# Mutations in a nanobody designed against FliS

The nanobody covered a largely helical surface of FliS, a flagellar secretion chaperone from Bacillales. Aliphatic side chains and tyrosine made up much of this patch, with asparagine, histidine and glutamate residues among and around them. All structures were computed rather than measured, and each mutation's effect on binding was likewise inferred from a prediction.

Target sequence: MINSPYQKYQQSSVQTATSSQLVIMLYEGAIRFTKAGIEGIKKRNYEMANNNLKKAQAIIHELIASLNHNYEISKNLVVIYEYMLHLLIQSNVKKDEALANEVLEHLSELREAWKQAAKQSVGQLQTGAGSF

Starting nanobody: EVQLVESGGGTVQPGGSLRLSCEVSGTISKINIVGWDRQAPGKQRELVATIASTGRIDYADSVKGRFAISRDKDKNTVYLEMNNLKPEDTAVYYCDVPQYSIRTLTSIRSWGQGTQVTVSS

The predicted pose of the binder on its target:
């Protein structure tokens, strides 16, 4: 049963489980760097803020570069990723932690959605006899 | 829901100018792209210009250098300045707003009734 765009994207790829682990690792890295950037802003350590917010942006650029543009979900992800890049850049320019906190919310939601889709894909493989 | 009201269409001579307006009302997602499409009689609807909530702007090749899209966030209004108009620009122009949801990874597209632009002698 496939009801999620995340699950459809994973199931159409031969290396779905490996690709999911890489995507989840990238989200987790972006979350860590964004959190460190926010701490830099709170502490008025703008070198720390700048360095970590730029590392978060680099991870989002990798996410964009890794998309398979033949799928509709990838078109939507590009728009979402570009919006998060915009927020990270503006957060760093303005030293505004609220913008970076919004990125954290989006990254966390994306990470959970990929984790849930990966669990359902593995579960369906384990229950392949159910397709009878 | 989102409502779109287009205005500013009309009839002009070749080389003339028009300014289209799209007023966007209602609750709109922070992740959005506002755009103008057009449809000439007997032709497929085509994208003309877009402006994202990030400020990113894209144009169709056929209008680059002649058209300019802009957004007034205070009025929640998007403009299309159309200069050096040609007979082939004659079409119904539609404003549309694809909005994006992270939770569902879907987009919801809203558009208006359109405004007629006619370029003729």
């Amino acid at each position: 049963m496939i009801n999620s765009p995340y699950q459809k994207y994973q199931q159409s790829s031969v290396q779905t489980a490996t690709s999911s682990q890489l995507v989840i690792m990238l989200y987790e890295g972006a979350i860590r760097f964004t959190k460190a950037g926010i701490e830099g802003i709170k502490k008025r350590n703008y070198e720390m803020a700048n360095n970590n917010l730029k590392k978060a942006q680099a991870i989002i650029h990798e996410l964009i570069a890794s998309l398979n543009h033949n799928y509709e979900i990838s078109k939507n992800l590009v728009v979402i990723y570009e919006y998060m890049l915009h927020l990270l850049i503006q957060s760093n320019v303005k030293k505004d932690e609220a913008l970076a906190n919004e990125v954290l919310e989006h990254l966390s939601e994306l990470r959970e959605a990929w984790k849930q889709a990966a669990k359902q894909s593995v579960g369906q493989l384990q229950t392949g006899a159910g397709s009878f | 829901e989102v409502q779109l009201v287009e205005s500013g269409g009309g009839t002009v001579q070749p080389g003339g100018s028009l300014r289209l307006s799209c007023e966007v009302s209602g609750t709109i997602s922070k992740i959005n792209i506002v755009g103008w499409d057009r449809q000439a009689p007997g032709k497929q609807r085509e994208l003309v210009a877009t402006i994202a909530s990030t400020g990113r702007i894209d144009y169709a090749d056929s209008v680059k250098g002649r058209f300019a899209i802009s957004r007034d966030k205070d009025k929640n209004t998007v403009y299309l300045e159309m200069n050096n108009l040609k007979p082939e620009d004659t079409a119904v122009y539609y404003c549309d707003v694809p909005q994006y949801s992270i939770r569902t990874l879907t987009s919801i597209r809203s558009w208006g009734q359109g405004t007629q632009v006619t370029v003729s002698s």

Numbering is sequential along each chain and follows no antibody scheme. In the starting model, the binder's CDR1 paired Lys30 with target Glu102, set Ile31 against Ile80 and Tyr83, and rested Ile33 on Val79. Thr54 in CDR2 lay against target Tyr83 and His86. CDR3 met the target through Tyr100, Ile102 and Leu105. Each round mutated the incumbent, the best design up to that point.

Round 1. Thr54Tyr + Ile102Val was predicted to strengthen binding greatly. In CDR2, tyrosine kept threonine's contacts with target Tyr83 and His86 and also reached Glu82, packing against it and forming a hydrogen bond. In CDR3, valine stayed against target Ile80, His106, Glu109 and Leu110, but the backbone hydrogen bond to Tyr6 disappeared. Binder Ser107 gained a hydrogen bond to target Asn76. The broader reach of the ring may have helped, though the gain could not be assigned to either mutation alone. Both were carried forward.

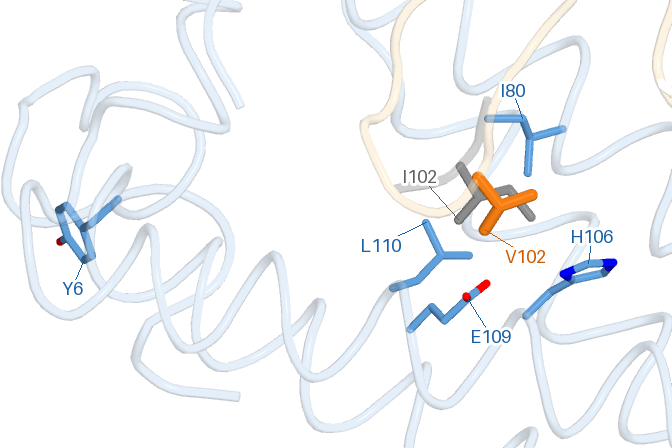
Ile102Val is shown with the old side chain in gray, the new one in orange, and target Tyr6, Ile80, His106, Glu109 and Leu110 in blue. In every panel, a dashed line is a polar contact in that particular model; some don't hold up in repeat predictions, and the text doesn't count them.

Round 2. Leu105Ile raised computed binding. Both versions of this CDR3 residue touched target Ile73 and Leu77 and made a backbone hydrogen bond to Asn76, but isoleucine exchanged a contact with Phe132 for contacts with Tyr6 and Leu110. Branching closer to the backbone probably suited the shape of this hydrophobic cluster. The variant became the incumbent.

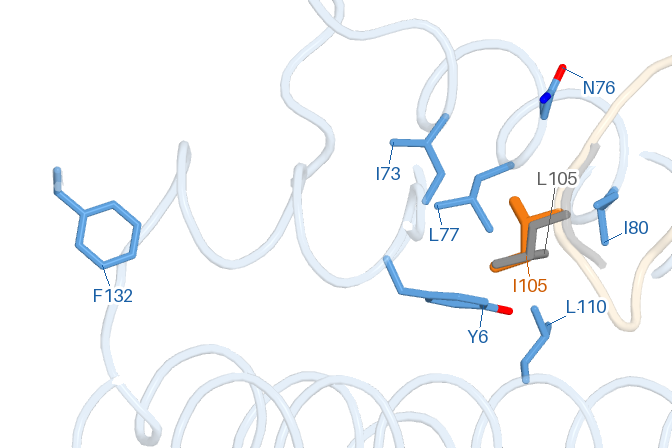
Leu105Ile is shown among target Tyr6, Ile73, Asn76, Leu77, Leu110 and Phe132.

Round 3. Tyr100Phe + Ser107Pro, both in CDR3, was computed to be highly unfavorable. Phenylalanine lay against target Asn76 and Val79 as tyrosine had, while proline touched Asn76 without serine's hydrogen bond. Elsewhere, binder Val102 gained a backbone hydrogen bond to target Tyr9, and binder Ile105 reached Lys8 and Tyr9. The missing tyrosine hydroxyl or proline's constraint on the loop could have been responsible. The pair was dropped.

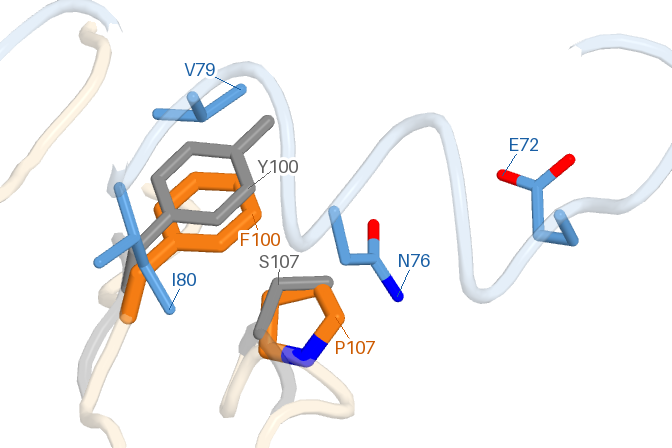
Tyr100Phe + Ser107Pro is shown with target Glu72, Asn76, Val79 and Ile80.

Round 4. With Ile31Val, computed binding went down sharply. Either side chain at this CDR1 position rested on target Tyr83, so the contacts did not explain the loss. Valine is one carbon smaller and may have fitted less snugly against the ring. Ile31 stayed.

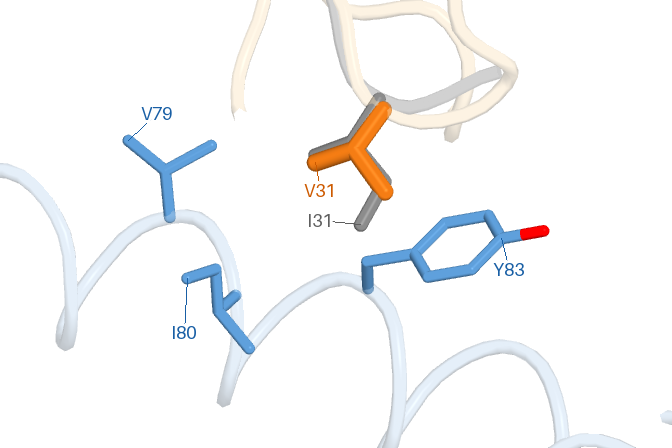
Ile31Val is shown beside target Val79, Ile80 and Tyr83.

Round 5. Tyr54Met was predicted to weaken binding severely. Methionine preserved the contacts with target Tyr83 and His86 but neither touched Glu82 nor hydrogen-bonded to it. A flexible, nonpolar side chain may have been a poor match for this partly polar stretch of helix. The incumbent kept its tyrosine.

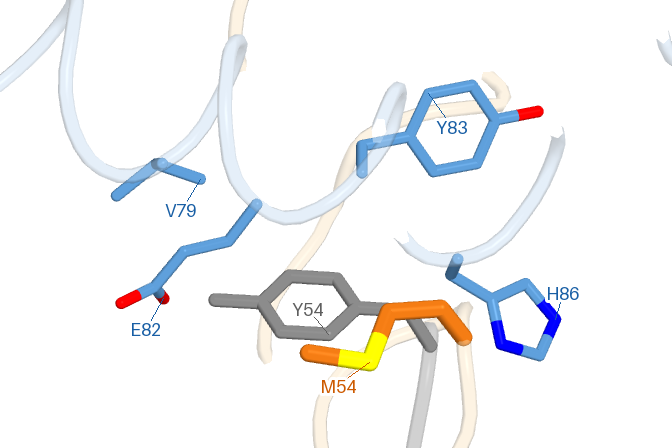
Tyr54Met is shown with target Val79, Glu82, Tyr83 and His86.

Round 6. Ile105Thr caused a large fall in computed binding. Isoleucine had nestled among target Tyr6, Ile73, Leu77 and Leu110, whereas the threonine variant could not be placed reliably on the target, leaving its contacts unknown. Threonine is similarly branched but smaller and polar, which plausibly suited these greasy neighbors poorly. It was not retained.

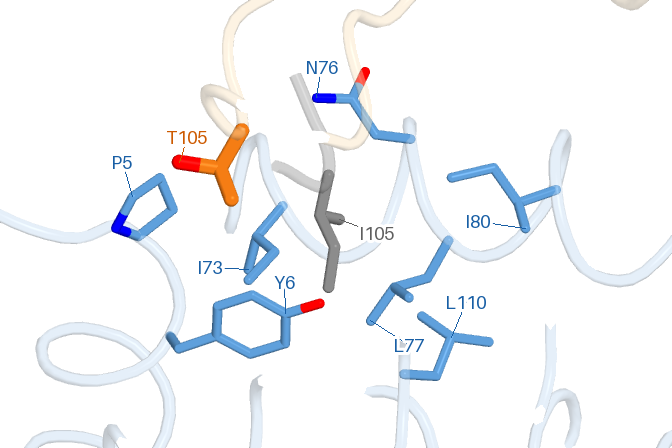
Ile105Thr is laid onto the earlier design's pose, with target Tyr6, Ile73, Asn76, Leu77 and Leu110.

Round 7. Pro98Asp was computed to be favorable. Neither residue at this CDR3 position made a consistent contact with the target, so the interface offered no direct explanation. Replacing proline frees the backbone, and aspartate adds a negative charge; either could have influenced how the loop sat. Asp98 joined the incumbent.

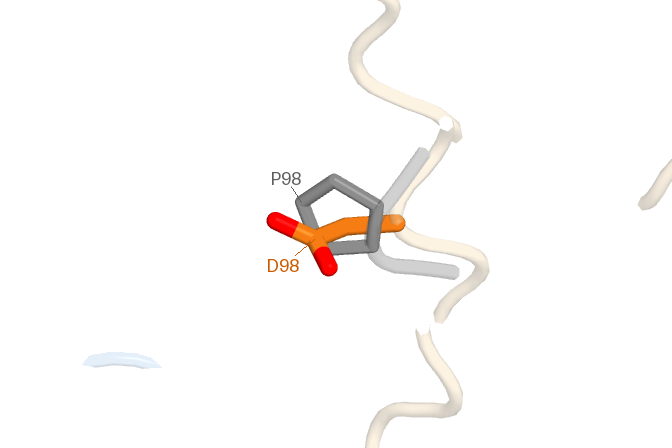
Pro98Asp is shown with no target residue close enough to be drawn.

Round 8. Tyr100Val lowered computed binding. Tyrosine had spanned target Asn76 and Val79, while valine left Asn76 and settled on Val79 and Ile80. The new hydrophobic contact apparently did not make up for the reach of the larger side chain, and the incumbent stood.

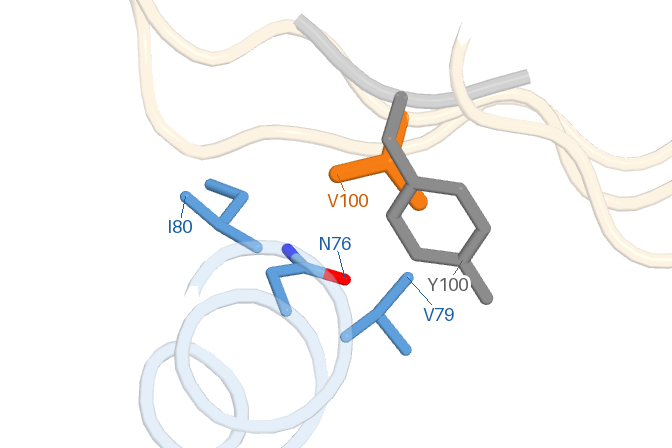
Tyr100Val is shown beside target Asn76, Val79 and Ile80.

Round 9. Lys30Arg + Arg103Leu was predicted to weaken binding. In CDR1, arginine maintained lysine's salt bridge to target Glu102 and added packing against it. In CDR3, Arg103 had only grazed target Glu109 and Ala113, and leucine brushed Glu109 alone. Removing a positive charge near that glutamate may have cost something, but the two mutations were not tested separately. Neither was kept.

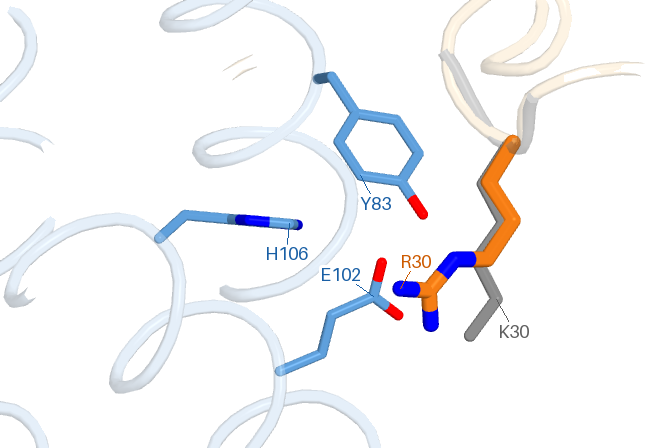
Lys30Arg is shown with target Tyr83, Glu102 and His106.

Round 10. Tyr100Arg sent computed binding steeply down. Arginine retained the contacts with target Asn76 and Val79 and added Ile80. Binder Val102 picked up target Glu109, while binder Ser107 lost its hydrogen bond to Asn76. A charged side chain beside the target's valine and isoleucine was probably a poor substitute for an aromatic ring. Tyr100 remained.

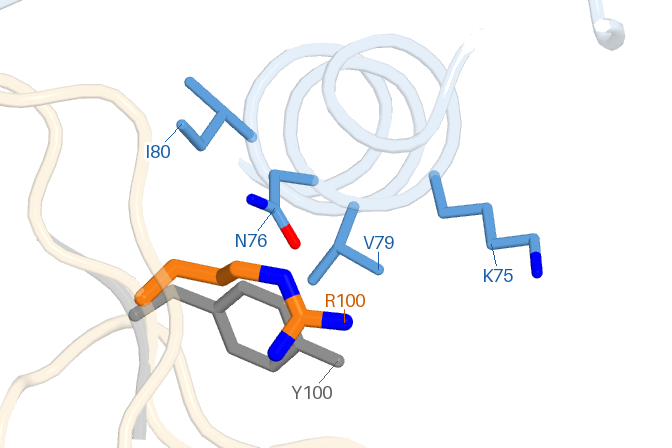
Tyr100Arg is shown near target Lys75, Asn76, Val79 and Ile80.

Round 11. Ile31Tyr was computed to be strongly unfavorable. Like isoleucine, tyrosine touched target Tyr83, and it also packed against His106 and hydrogen-bonded to it. These added contacts did not account for the result, although the bulky ring may have disturbed the seating of CDR1. The mutation was discarded.

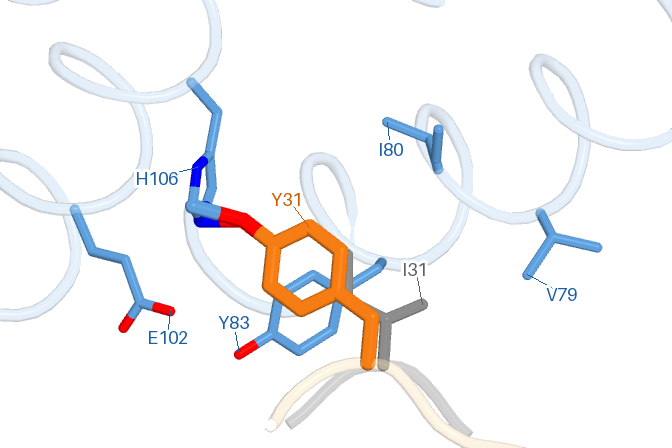
Ile31Tyr is shown among target Val79, Ile80, Tyr83, Glu102 and His106.

Round 12. Tyr100Ala greatly weakened predicted binding. Tyrosine's packing against target Asn76 and Val79 gave way to glancing contacts with Val79 and Ile80. Binder Ile31 gained a contact with target Val79, but a lone methyl group at position 100 probably left too much of the helix uncovered. The incumbent was unchanged.

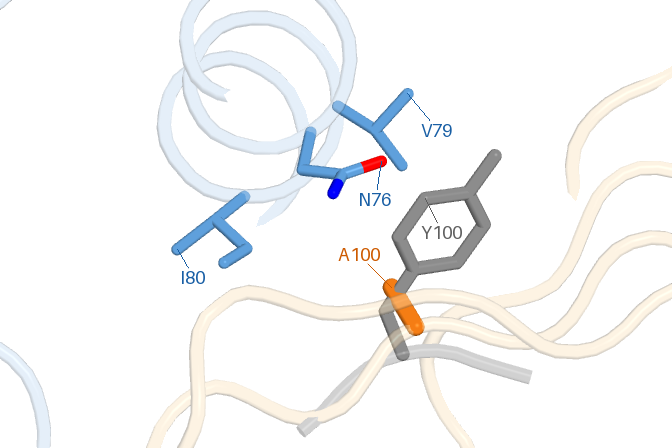
Tyr100Ala is shown with target Asn76, Val79 and Ile80.

Round 13. With Tyr54Lys + Arg56Phe in CDR2, computed binding went down. Lysine kept the packing against target Tyr83 and His86 and the backbone hydrogen bond to His86 seen in the incumbent, and it gained Leu87 while losing Glu82. Arg56 had formed a salt bridge with target Glu82, whereas phenylalanine found no lasting partner. The bridge from binder Lys30 to target Glu102 also vanished. Poorer pairing with the two glutamates was a plausible cause, though neither mutation could be singled out. Both were dropped.

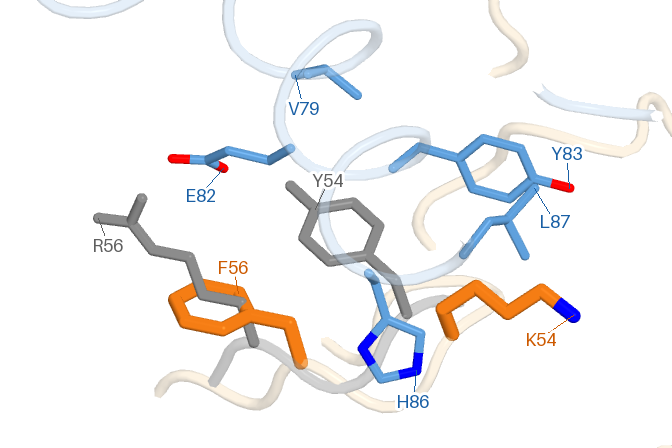
Tyr54Lys + Arg56Phe is shown with target Val79, Glu82, Tyr83, His86 and Leu87.

Round 14. Tyr54Gln left predicted binding about the same. Glutamine rested on target Tyr83 and His86 but gave up the contacts with Glu82 and the backbone hydrogen bond to His86, suggesting that these were dispensable. Methionine had touched the same two residues in an earlier incumbent and fared much worse. Contacts did not distinguish the two, but glutamine's polar tip may have suited the site better. Tyr54 was retained.

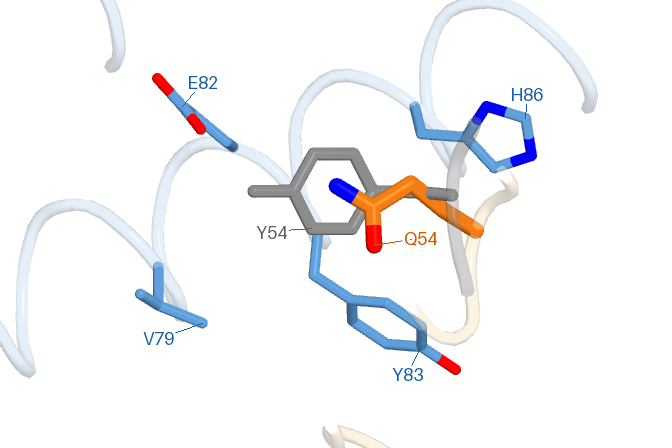
Tyr54Gln is shown beside target Val79, Glu82, Tyr83 and His86.

Round 15. Tyr100Phe, this time alone, was computed to be unfavorable. The ring still lay on target Asn76 and Val79, and binder Ile105 gained a contact with target Ala113. The hydroxyl therefore seemed to matter, although no contact showed why. The larger loss in round 3 hinted at an additional cost from Ser107Pro, albeit in a different background. The tyrosine stayed.

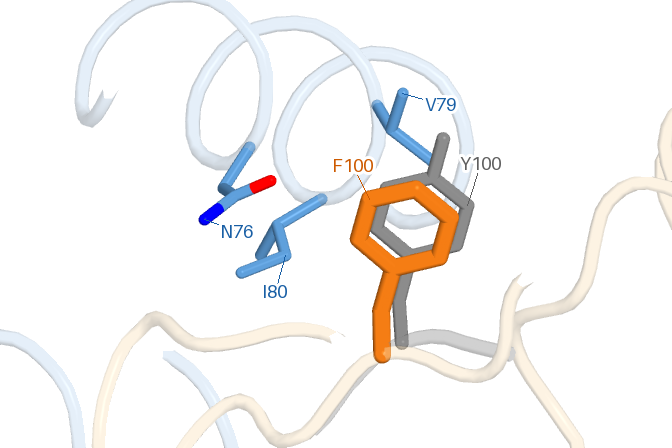
Tyr100Phe is shown near target Asn76, Val79 and Ile80.

Round 16. Ile31Gly was predicted to make binding far weaker. Where isoleucine had pressed against target Tyr83, glycine scarcely reached it, and binder Lys30 now touched the ring. Removing the side chain probably left a gap and may also have loosened CDR1. The variant was set aside.

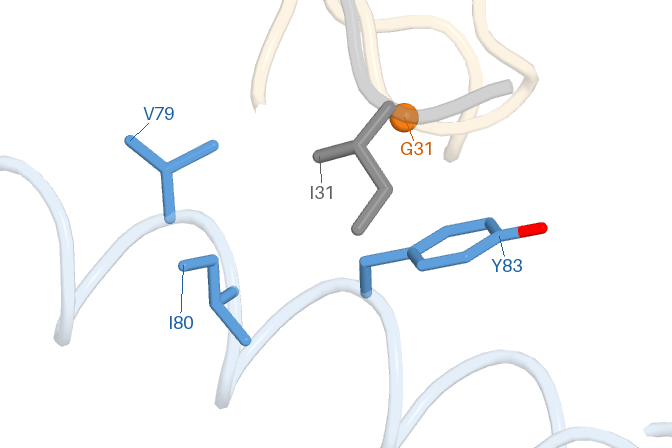
Ile31Gly is shown with target Val79, Ile80 and Tyr83.

Round 17. Ser107Tyr made little difference to computed binding. Serine's hydrogen bond to target Asn76 was replaced by packing against the same residue. Either the bond contributed little or the ring compensated for its loss. The incumbent kept Ser107.

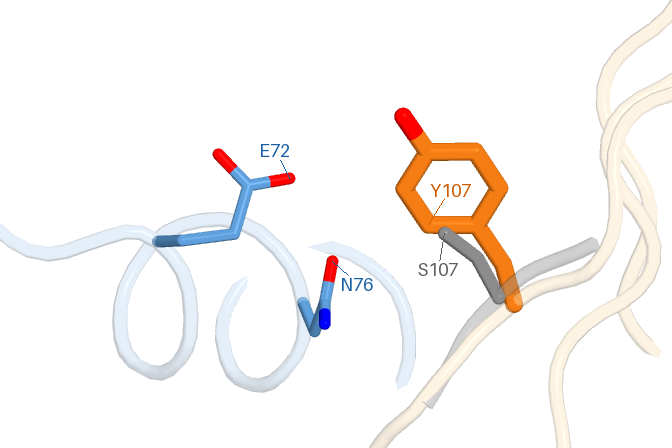
Ser107Tyr is shown beside target Glu72 and Asn76.

The best design overall was the one from round 7, carrying Thr54Tyr + Pro98Asp + Ile102Val + Leu105Ile. It was predicted to bind far more strongly than the starting nanobody, and its interface was modelled with confidence.

Final nanobody: EVQLVESGGGTVQPGGSLRLSCEVSGTISKINIVGWDRQAPGKQRELVATIASYGRIDYADSVKGRFAISRDKDKNTVYLEMNNLKPEDTAVYYCDVDQYSVRTITSIRSWGQGTQVTVSS

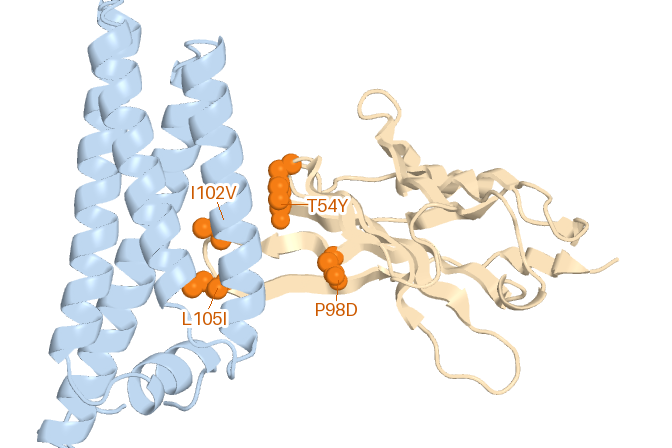
The whole final complex is shown with the target in pale blue, the binder in pale orange, and the side chains that differ from the start as orange spheres.

Against this surface of FliS, the predictions favored closely fitted hydrophobic side chains flanked by polar ones. Binder position 105 did best with isoleucine, set among target Tyr6, Ile73, Leu77 and Leu110. Position 31 also preferred isoleucine, against target Tyr83, over both smaller and larger residues. Position 100 preferred tyrosine across target Asn76 and Val79, with even phenylalanine falling short. Binder Val102, on target Ile80, His106 and Leu110, and binder Ile33, on target Val79, completed the packing, though neither was tested alone.

Around that core, the predictions favored tyrosine or glutamine at binder position 54, against target Tyr83 and His86, and accepted serine or tyrosine at 107. They preferred aspartate to proline at 98, despite its lack of steady contact. The best model paired binder Lys30 and Arg56 with target Glu102 and Glu82, respectively, although the separate worth of these salt bridges was not established. The changes to avoid, by the same predictions, were resizing Ile31, replacing Tyr100 (especially with alanine or arginine), and placing methionine at 54 or threonine at 105.